# Mutating a minibinder against a DUF4440 domain protein

The target was a DUF4440 domain-containing protein from a Gammaproteobacteria bacterium.

Target sequence: MEIQNKTLKQILEVNRAFYEAFANGDFLTVKQTWSRSHQISVIHPGSVPLHGSKAVMTSWEIILENSGSSDIRCINERVYLTGESAYVVCNEVFPEGQLVATNIFVIESGVWRMVHHQAGPCPDSGQGDEPPDNENLSNESPQGSSTLLH

Starting binder, 67 residues: SMYAYVERGKRFLRENLKGKPKKEVKEEFEKLAEELIEEFKAEGSDRVEELRRELRQALFIFLRFGP

Predicted complex (target, then binder):
């Protein structure tokens, strides 16, 4: 549907804005992609879950301070809309390796904001480094499986 | 098992290299990784390259996201 397609593009744009801010080491912009009014959480690779705005934002501040600008790229995005929430499954590419990630968003006053980020080890997949083209929207069919998987 | 070797690598990072400069972490961990790989290879395993990849992944995660 035309409204659903516009919504999927909006979620994809916020997800990409988060990774652009991450790549720039831009803590303020990273913080702005996250919800201010919902409970939030994060699971960084190899770590226990962190809960609440203070713990989550402190963790991002430390990661971005330690990394500075970074060569992270987000690829293979697949967006799933579930009512007033959505999630994106994607790969996070660094020069040293890849992670897999799930980012969960809710709509807040007309803007999609992140409420959960989880990233972890990527299995041995041999995936390429190139970012996906914009036509990799995963919800072309409401019945499920997409040729854009992987 | 291969995962026992991976856990030995992760433990070494946590217990011996936490708080060290990134250059030292990389150099010391790469030395350990070569030792672990040679030990695993000597057991006759055909998963040596998988162990190498897992140890590189562990180092990558530690350097980027470690405490």
């Amino acid at each position: 549907m035309e409204i659903q397609n516009k919504t999927l593009k909006q979620i994809l744009e916020v997800n990409r804005a988060f990774y652009e801010a991450f790549a720039n080491g831009d803590f303020l912009t990273v913080k702005q992609t996250w919800s201010r009014s919902h409970q939030i959480s994060v699971i960084h690779p190899g770590s226990v879950p962190l809960h609440g705005s203070k713990a989550v934002m402190t963790s991002w501040e430390i990661i971005l301070e330690n990394s500075g600008s970074s060569d992270i790229r987000c690829i293979n995005e697949r967006v799933y809309l579930t009512g007033e929430s959505a999630y994106v499954v994607c790969n996070e590419v660094f020069p040293e390796g890849q992670l897999v990630a799930t980012n969960i968003f809710v709509i807040e006053s007309g803007v999609w904001r992140m409420v959960h980020h989880q990233a972890g080890p990527c299995p041995d997949s041999g995936q390429g480094d190139e970012p996906p083209d914009n036509e990799n929207l995963s919800n072309e069919s409401p019945q499920g499986s997409s040729t854009l998987l992987h | 098992s291969m995962y026992a070797y991976v856990e030995r690598g992760k433990r070494f990072l946590r217990e011996n290299l936490k708080g060290k400069p990134k250059k030292e972490v990389k150099e010391e961990f790469e030395k350990l990784a070569e030792e672990l790989i040679e030990e695993f290879k000597a057991e006759g395993s055909d998963r040596v390259e998988e162990l190498r990849r897992e140890l590189r992944q562990a180092l990558f995660i530690f350097l980027r996201f470690g405490p």

Every structure and every effect on binding described here came from computation rather than experiment.

## Step 1: Arg53Glu, Ile61Ala, Phe65Tyr

On the binder's third helix, Arg53 formed a salt bridge with target Asp124, Ile61 lay against target Pro45 and Leu99, and Phe65 sat among target Phe22, Pro45, Ile63, Phe94 and Leu99. With these mutations, predicted binding dropped sharply, and the binder could not be placed reliably. Charge reversal beside an aspartate, lost hydrophobic bulk and an added hydroxyl were all possible causes.

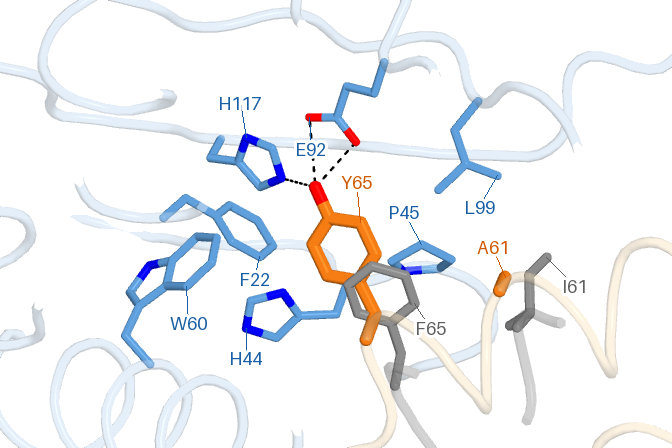
Phe65Tyr and Ile61Ala near target Phe22, Pro45 and Leu99, with old side chains gray, new ones orange and target residues blue. Dashes in these pictures mark polar contacts in a single prediction; the description keeps to bonds found in a majority of the models.

## Step 2: Glu49Lys, Arg64Tyr

Binder Glu49 had no stable contact, while Arg64 rested on target Phe94 and paired with Glu96. Modelled affinity increased over the starting design, and this variant became the current lead. Tyr64 lay against both target residues and hydrogen-bonded to Glu96, so it probably offered a broader surface while keeping a polar link. Lys49 made no steady contact, though its charge may have contributed.

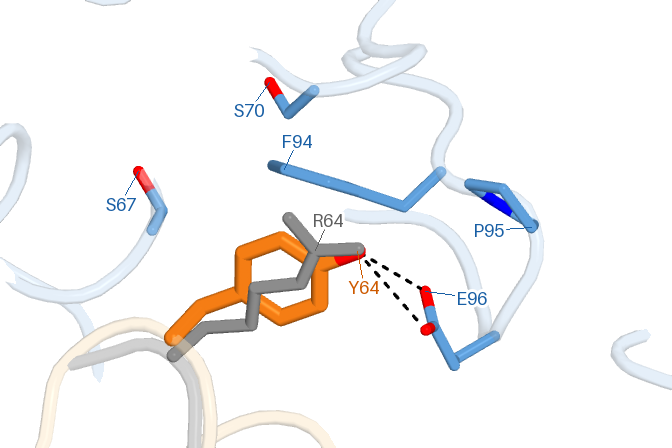
Arg64Tyr beside target Phe94 and Glu96.

## Step 3: Gln57Ser, Tyr64Gln, Phe65Lys

Binder Gln57 touched target Pro121, Tyr64 covered target Phe94 and Glu96, and Phe65 occupied the hydrophobic pocket by target Phe22. The binder ended up binding far worse in the prediction, with no trustworthy arrangement. Removing two rings and offering a charge to a largely nonpolar pocket was a plausible explanation.

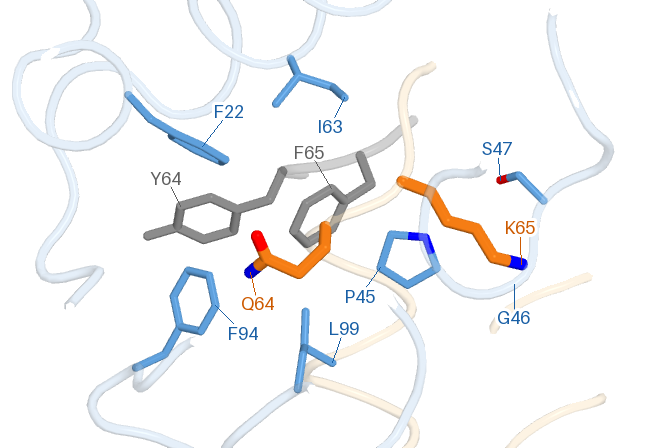
Phe65Lys and Tyr64Gln with target Phe22, Ile63, Phe94 and Leu99.

## Step 4: Tyr64Lys, Phe65Tyr

These mutations replaced the same two binder rings, which both contacted target Phe94. Relative to the current lead, computed affinity was lowered. The binder moved, and its Gln57 gained a hydrogen bond to the target Gln98 backbone. Lys64, however, only grazed target Phe94 and Glu96, while Tyr65 kept target Pro45, Ile63 and Leu99 but lost Phe22 and Phe94. Thinner aromatic packing probably accounted for the decline.

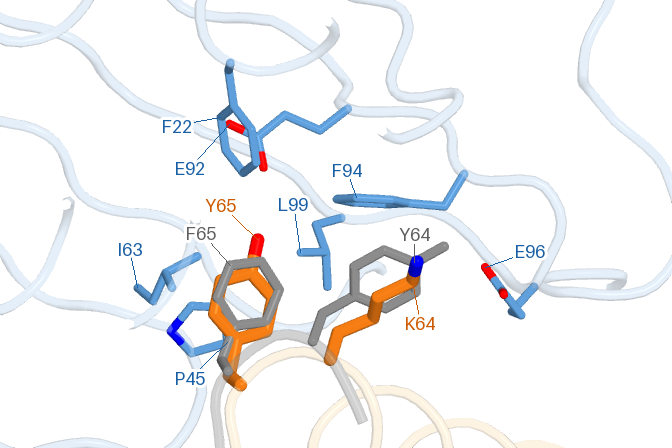
Phe65Tyr and Tyr64Lys near target Ile63, Phe94, Glu96 and Leu99.

## Step 5: Arg53Leu, Phe65Tyr

Binder Arg53 held the salt bridge to target Asp124, and Phe65 filled the pocket. Predicted binding was down against the current lead. Leu53 found no partner. In a repositioned complex, Tyr65 left target Phe94, reached His44 and Trp60, and hydrogen-bonded to Glu92 and His117. Binder Lys22, Lys26 and Tyr64 also gained contacts, but apparently too little to offset the losses.

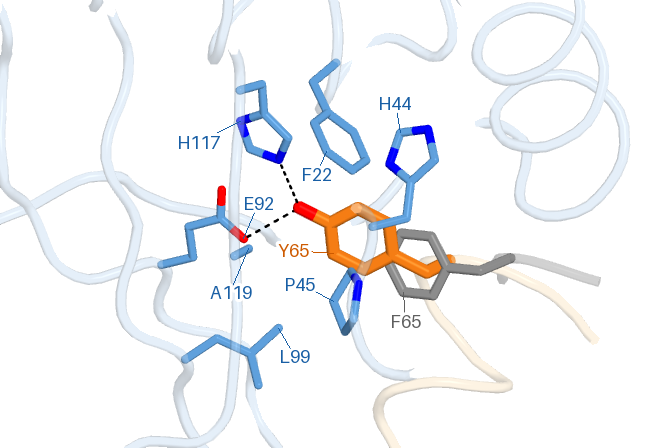
Phe65Tyr with target His44, Glu92 and His117.

## Step 6: Gly9Ala, Leu36Tyr, Phe65Tyr

Binder Gly9 and Leu36, in the first and second helices, had no steady target contact, unlike Phe65 in its pocket. In the model, binding fell. Ala9 and Tyr36 stayed off the interface, and Tyr65 again bonded to target Glu92 and His117, giving up Ile63 and Phe94 as the binder shifted. With Arg53 retained, either this trade was unfavorable here or the other mutations disturbed the binder's own packing.

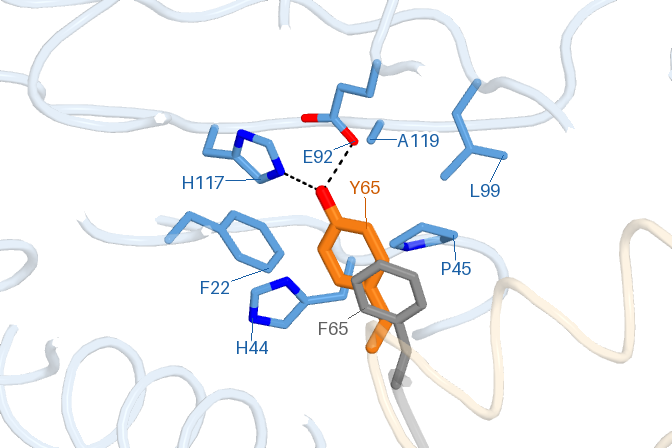
Phe65Tyr among target Phe22, Glu92, Leu99 and His117.

## Step 7: Phe60Tyr, Pro67Met

Binder Phe60 lay across target Phe94 and the stretch from Glu96 to Leu99, and the terminal Pro67 brushed target Asn66. Predicted affinity decreased greatly compared with the current lead. No dependable complex emerged, so the effects of the added hydroxyl and the more flexible tail could not be separated.

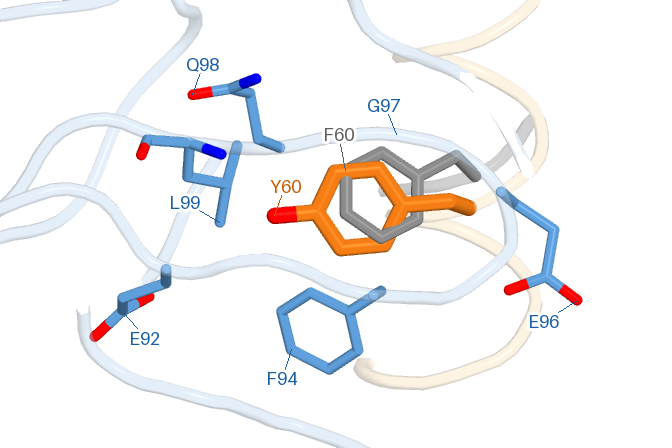
Phe60Tyr beside target Phe94, Gly97, Gln98 and Leu99.

## Step 8: Phe60Tyr, Tyr64Phe

Binder Phe60 and Tyr64 shared target Phe94 and Glu96, with Tyr64 hydrogen-bonding to the latter. The mutations in effect moved a hydroxyl from one ring to the other, and the binder was predicted to bind far worse. Its placement was again uncertain. Phe64 could not make the side-chain bond to target Glu96, which may have mattered, although Tyr60 was also a suspect.

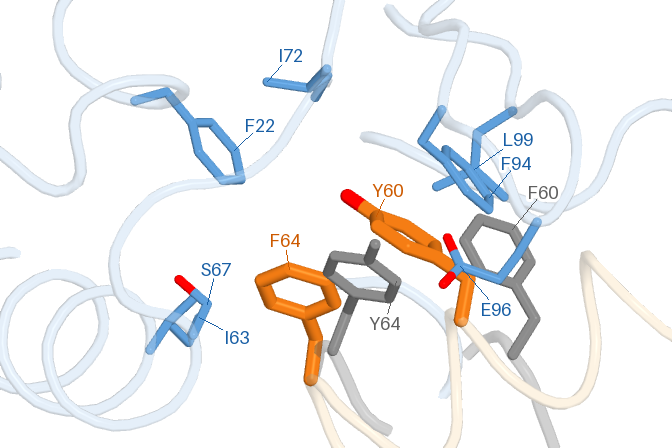
Phe60Tyr and Tyr64Phe around target Phe94, Glu96 and Leu99.

## Step 9: Arg53Thr, Gln57Ala

Binder Arg53 and Gln57, a helical turn apart, reached target Asp124 and Pro121, respectively. Against the current lead, modelled affinity was reduced. The binder shifted and neither new residue held a contact, presumably because both were too short to reach this edge of the site.

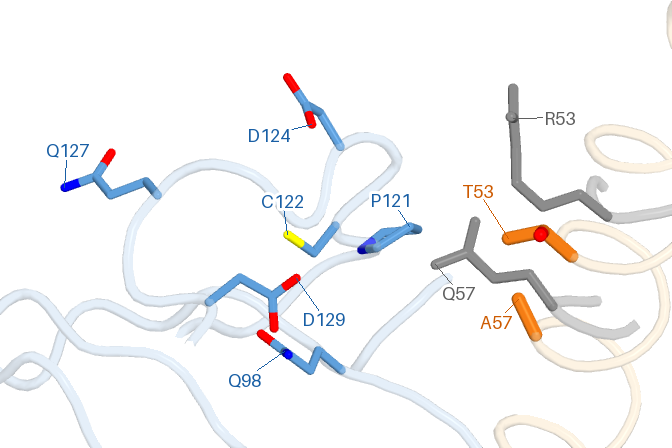
Arg53Thr and Gln57Ala near target Pro121 and Asp124.

## Step 10: Arg53Leu, Gln57Arg, Phe60Tyr, Phe65Tyr

Binder Arg53 and Gln57 contacted target Asp124 and Pro121, while Phe60 and Phe65 shared target Phe94 and Leu99. Computed binding was down relative to the current lead. Leu53 lost the salt bridge, yet in the shifted complex Arg57 bonded to the target Cys122 backbone, Tyr60 to the Gln98 backbone, and Tyr65 to Glu92 and His117. Tyrosine could thus fit at position 60, but new hydrogen bonds may barely have repaid the cost of shedding water.

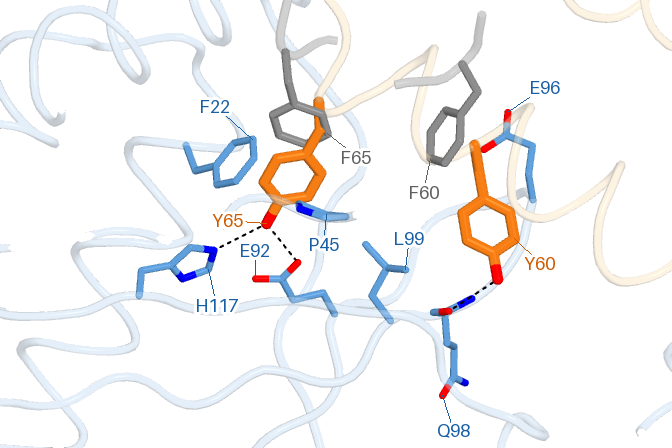
Phe65Tyr and Phe60Tyr with target Glu92, Gln98 and His117.

## Step 11: Gln57Tyr, Tyr64Arg, Phe65Trp

Binder Gln57 touched target Pro121, Tyr64 engaged target Phe94 and Glu96, and Phe65 reached target Phe22 in the pocket. Binding dropped, according to the model. The binder moved, Tyr57 added target Leu99, and Arg64 restored the original salt bridge to Glu96. Trp65 gained target His44 but lost Phe22, suggesting a poorer fit for the larger ring. Reversing the Arg64Tyr of step 2 may also have been costly.

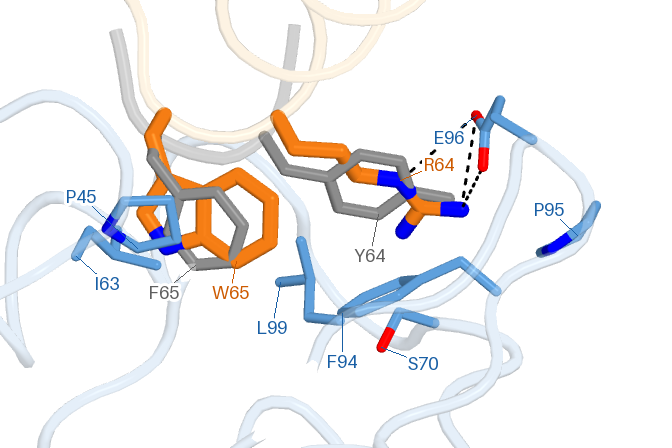
Phe65Trp and Tyr64Arg near target Pro45, Phe94 and Glu96.

## Step 12: Arg53Lys, Phe65Tyr

These mutations kept a positive charge where binder Arg53 met target Asp124, and added a hydroxyl to the pocket-filling Phe65. Expected affinity decreased from that of the current lead. In the displaced binder, Lys53 only skimmed target Pro123 and Asp124, while Tyr65 again bonded to Glu92 and His117. Lysine's shorter reach, or the displacement itself, may have broken the salt bridge.

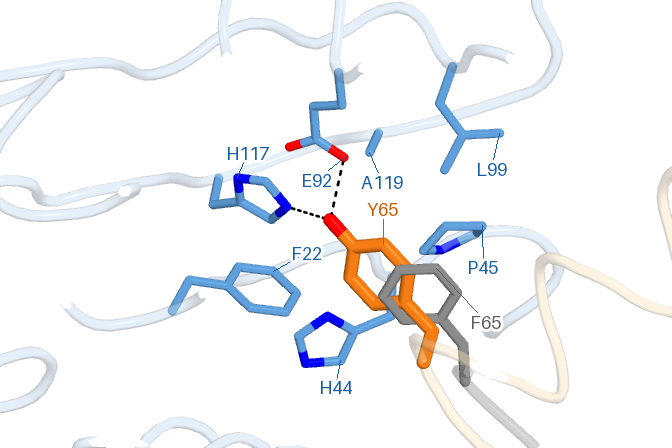
Phe65Tyr with target Phe22, Pro45, Glu92 and His117.

## Step 13: Lys26Arg, Gln57Phe, Phe60Met

Binder Lys26, on the second helix, had no steady partner, Gln57 touched target Pro121, and Phe60 covered target Phe94 and Glu96 through Leu99. The binder ended up with better predicted binding and became the current lead.

Arg26 formed a salt bridge with target Glu96, Phe57 spread across target Pro45, Leu99 and Pro121, and Met60 kept most of the old ring's contacts. As the binder resettled, its Lys22, Leu59 and Tyr64 picked up the target Ser67 backbone, Glu96 and Ser70, respectively. Wider nonpolar coverage and the new ion pair probably helped, though no mutation was tested alone.

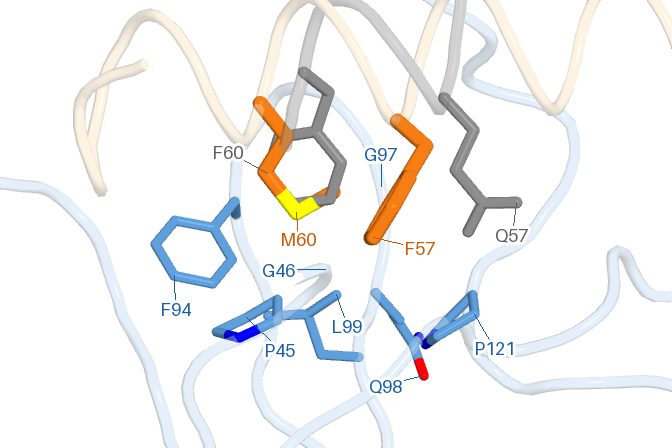
Phe60Met and Gln57Phe against target Pro45, Phe94, Leu99 and Pro121.

## Step 14: Phe12Tyr, Glu30Tyr, Phe40Leu, Phe65Tyr

Binder Phe12 and Phe40 had no stable target contact, Glu30 glanced off target Leu148 and His150, and Phe65 still filled the pocket. Modelled affinity was raised by a large margin, making this the current lead.

Tyr12 and Leu40 stayed off the interface, while Tyr30 settled against target Leu137. Tyr65 contacted target Phe22, His44, Pro45, Trp60 and Leu99 and bonded to Glu92 and His117. With the accompanying shift, binder Lys22 reached the target Ser69 backbone, Phe57 reached Gly46, and the Leu63 backbone bonded to Ser67. The same Tyr65 bonds had appeared in less favorable designs, so they alone could not explain the gain. Perhaps the mutations from step 13 suited that position better, or Tyr30 supplied a second foothold.

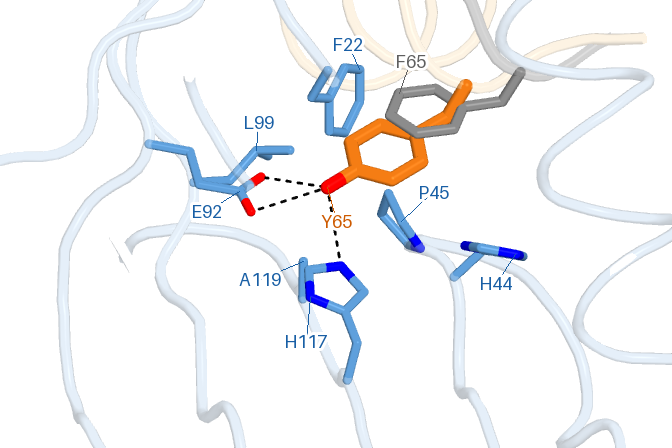
Phe65Tyr among target Phe22, His44, Glu92 and His117.

## Step 15: Phe57Gln, Tyr64Met

Binder Phe57 covered target Pro45, Gly46, Leu99 and Pro121, while Tyr64 lay against target Ser70 and Phe94 and bonded to Glu96. Predicted binding was far down against the current lead, and the complex could not be modelled with confidence. Losing both aromatic faces and the tyrosine hydroxyl likely removed too much support.

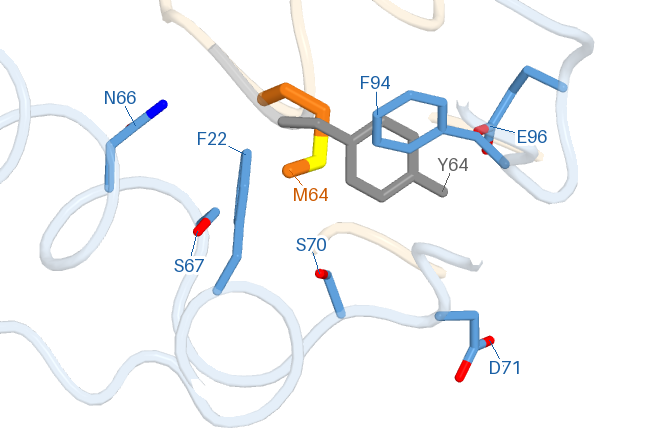
Tyr64Met near target Ser70, Phe94 and Glu96.

## Step 16: Tyr30Met, Lys49Tyr, Arg52Leu, Tyr65Leu

Binder Tyr30 rested on target Leu137, which Arg52 just brushed, Lys49 had no partner, and Tyr65 spanned the pocket to target Glu92 and His117. In the model, binding dropped steeply. Met30, Tyr49 and Leu52 held no contacts, and Leu65 reached only target Pro45 and Ile63. The binder shifted, losing the backbone hydrogen bonds from its Leu63 and Gly66. An underfilled pocket and the loss of target Leu137 were both likely contributors.

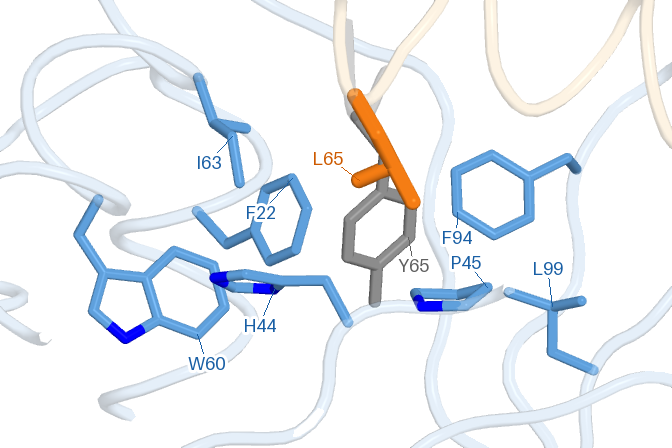
Tyr65Leu with target Phe22, Pro45, Trp60 and Ile63.

## Step 17: Lys18Ile, Ala33Asp, Arg56Tyr, Met60Arg

Binder Lys18 bonded to target Asn66 and Arg56 to the target Glu96 backbone, Ala33 had no target contact, and Met60 lay over target Phe94 and Leu99. Computed affinity decreased markedly from the current lead, leaving no credible placement. The mutations removed hydrogen-bonding side chains and put a charge against a nonpolar patch, either of which could have been responsible.

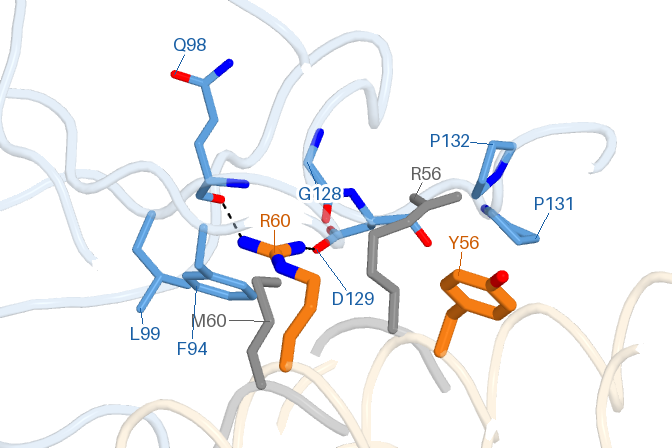
Met60Arg and Arg56Tyr near target Phe94, Gln98 and Leu99.

## Step 18: Lys18His, Tyr30Glu, Leu59Asn, Met60Glu

Binder Lys18 engaged target Asn66, Tyr30 met target Leu137, and Leu59 and Met60 both lay against target Glu96. The binder was predicted to bind much worse, and its position was unresolved. Glu60 would have brought a negative charge close to target Glu96 and its hydrophobic neighbors, a plausible liability, although the other mutations confounded the comparison.

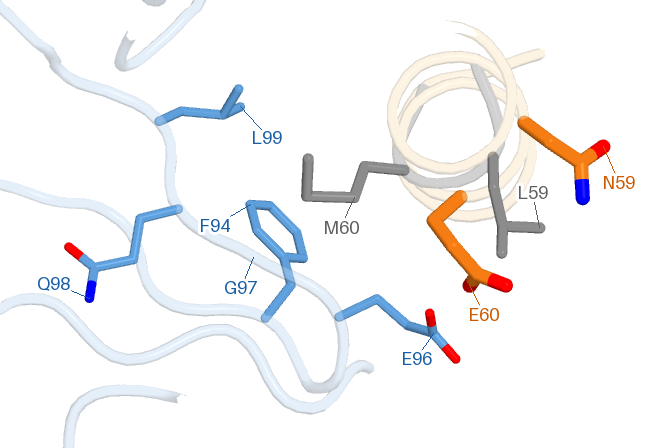
Met60Glu and Leu59Asn beside target Phe94, Glu96 and Leu99.

## Step 19: Phe29Met, Arg53Tyr, Tyr64Asn

Binder Phe29 had no steady target contact, Arg53 now only grazed target Asp124, and Tyr64 covered target Ser70, Phe94 and Glu96. Relative to the current lead, predicted affinity was greatly lowered.

Met29 stayed off the interface, and Tyr53 reached the target Cys122 backbone and Leu149. Asn64 still touched target Phe94 and bonded to Ser70 and Glu96, but the binder shifted and lost its Leu63 and Gly66 backbone bonds. This suggested that a small amide could not substitute for the ring, though Met29 might also have altered the fold.

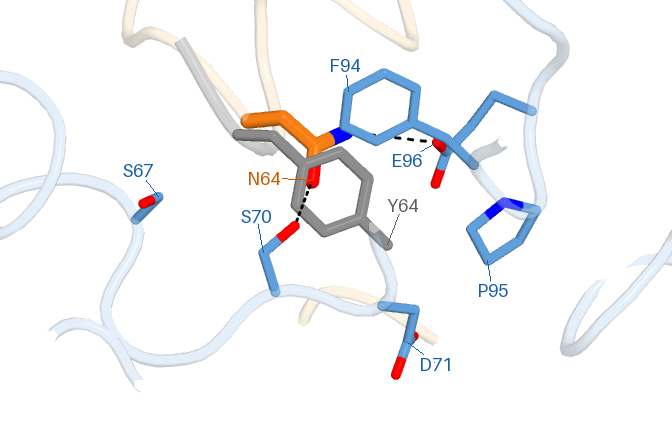
Tyr64Asn with target Ser70, Phe94 and Glu96.

## What the predictions favored

The best design came from step 14 and was predicted to bind far better than the start, through a confidently modelled interface. It carried Glu49Lys and Arg64Tyr from step 2, Lys26Arg, Gln57Phe and Phe60Met from step 13, and Phe12Tyr, Glu30Tyr, Phe40Leu and Phe65Tyr from step 14.

Final sequence: SMYAYVERGKRYLRENLKGKPKKEVREEFYKLAEELIEELKAEGSDRVKELRRELRFALMIFLYYGP

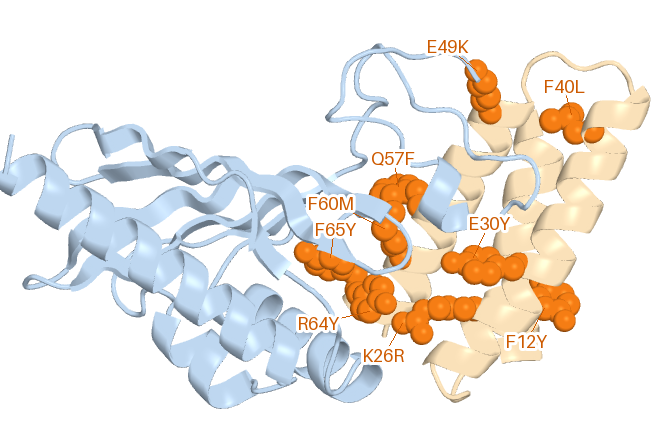
The whole final complex, with the target pale blue, the binder pale orange and side chains that differ from the start as orange spheres.

The binder's third helix carried most of the interface. The predictions favored phenylalanine at 57 over target Pro45, Leu99 and Pro121, with Ile61 alongside, and an uncharged, hydrophobic side chain such as methionine at 60. At 64 they favored tyrosine, which combined packing against target Phe94 with a hydrogen bond to Glu96. Position 65 suited a single aromatic ring, and tyrosine, reaching target Glu92 and His117, was favored only in the company of the later mutations.

Around this core, the favored design placed Arg26 against target Asp71 and Glu96, Arg56 against the target Glu96 backbone, Lys18 and Lys22 along target Asn66, Ser67 and Ser69, and Tyr30 on target Leu137. Because mutations came in groups, individual credit remained uncertain. The predictions disfavored designs with a charge at 60 or 65, leucine or tryptophan at 65, or any tested replacement for Tyr64 or Arg53, and extra hydrogen bonds did not reliably make up for lost packing.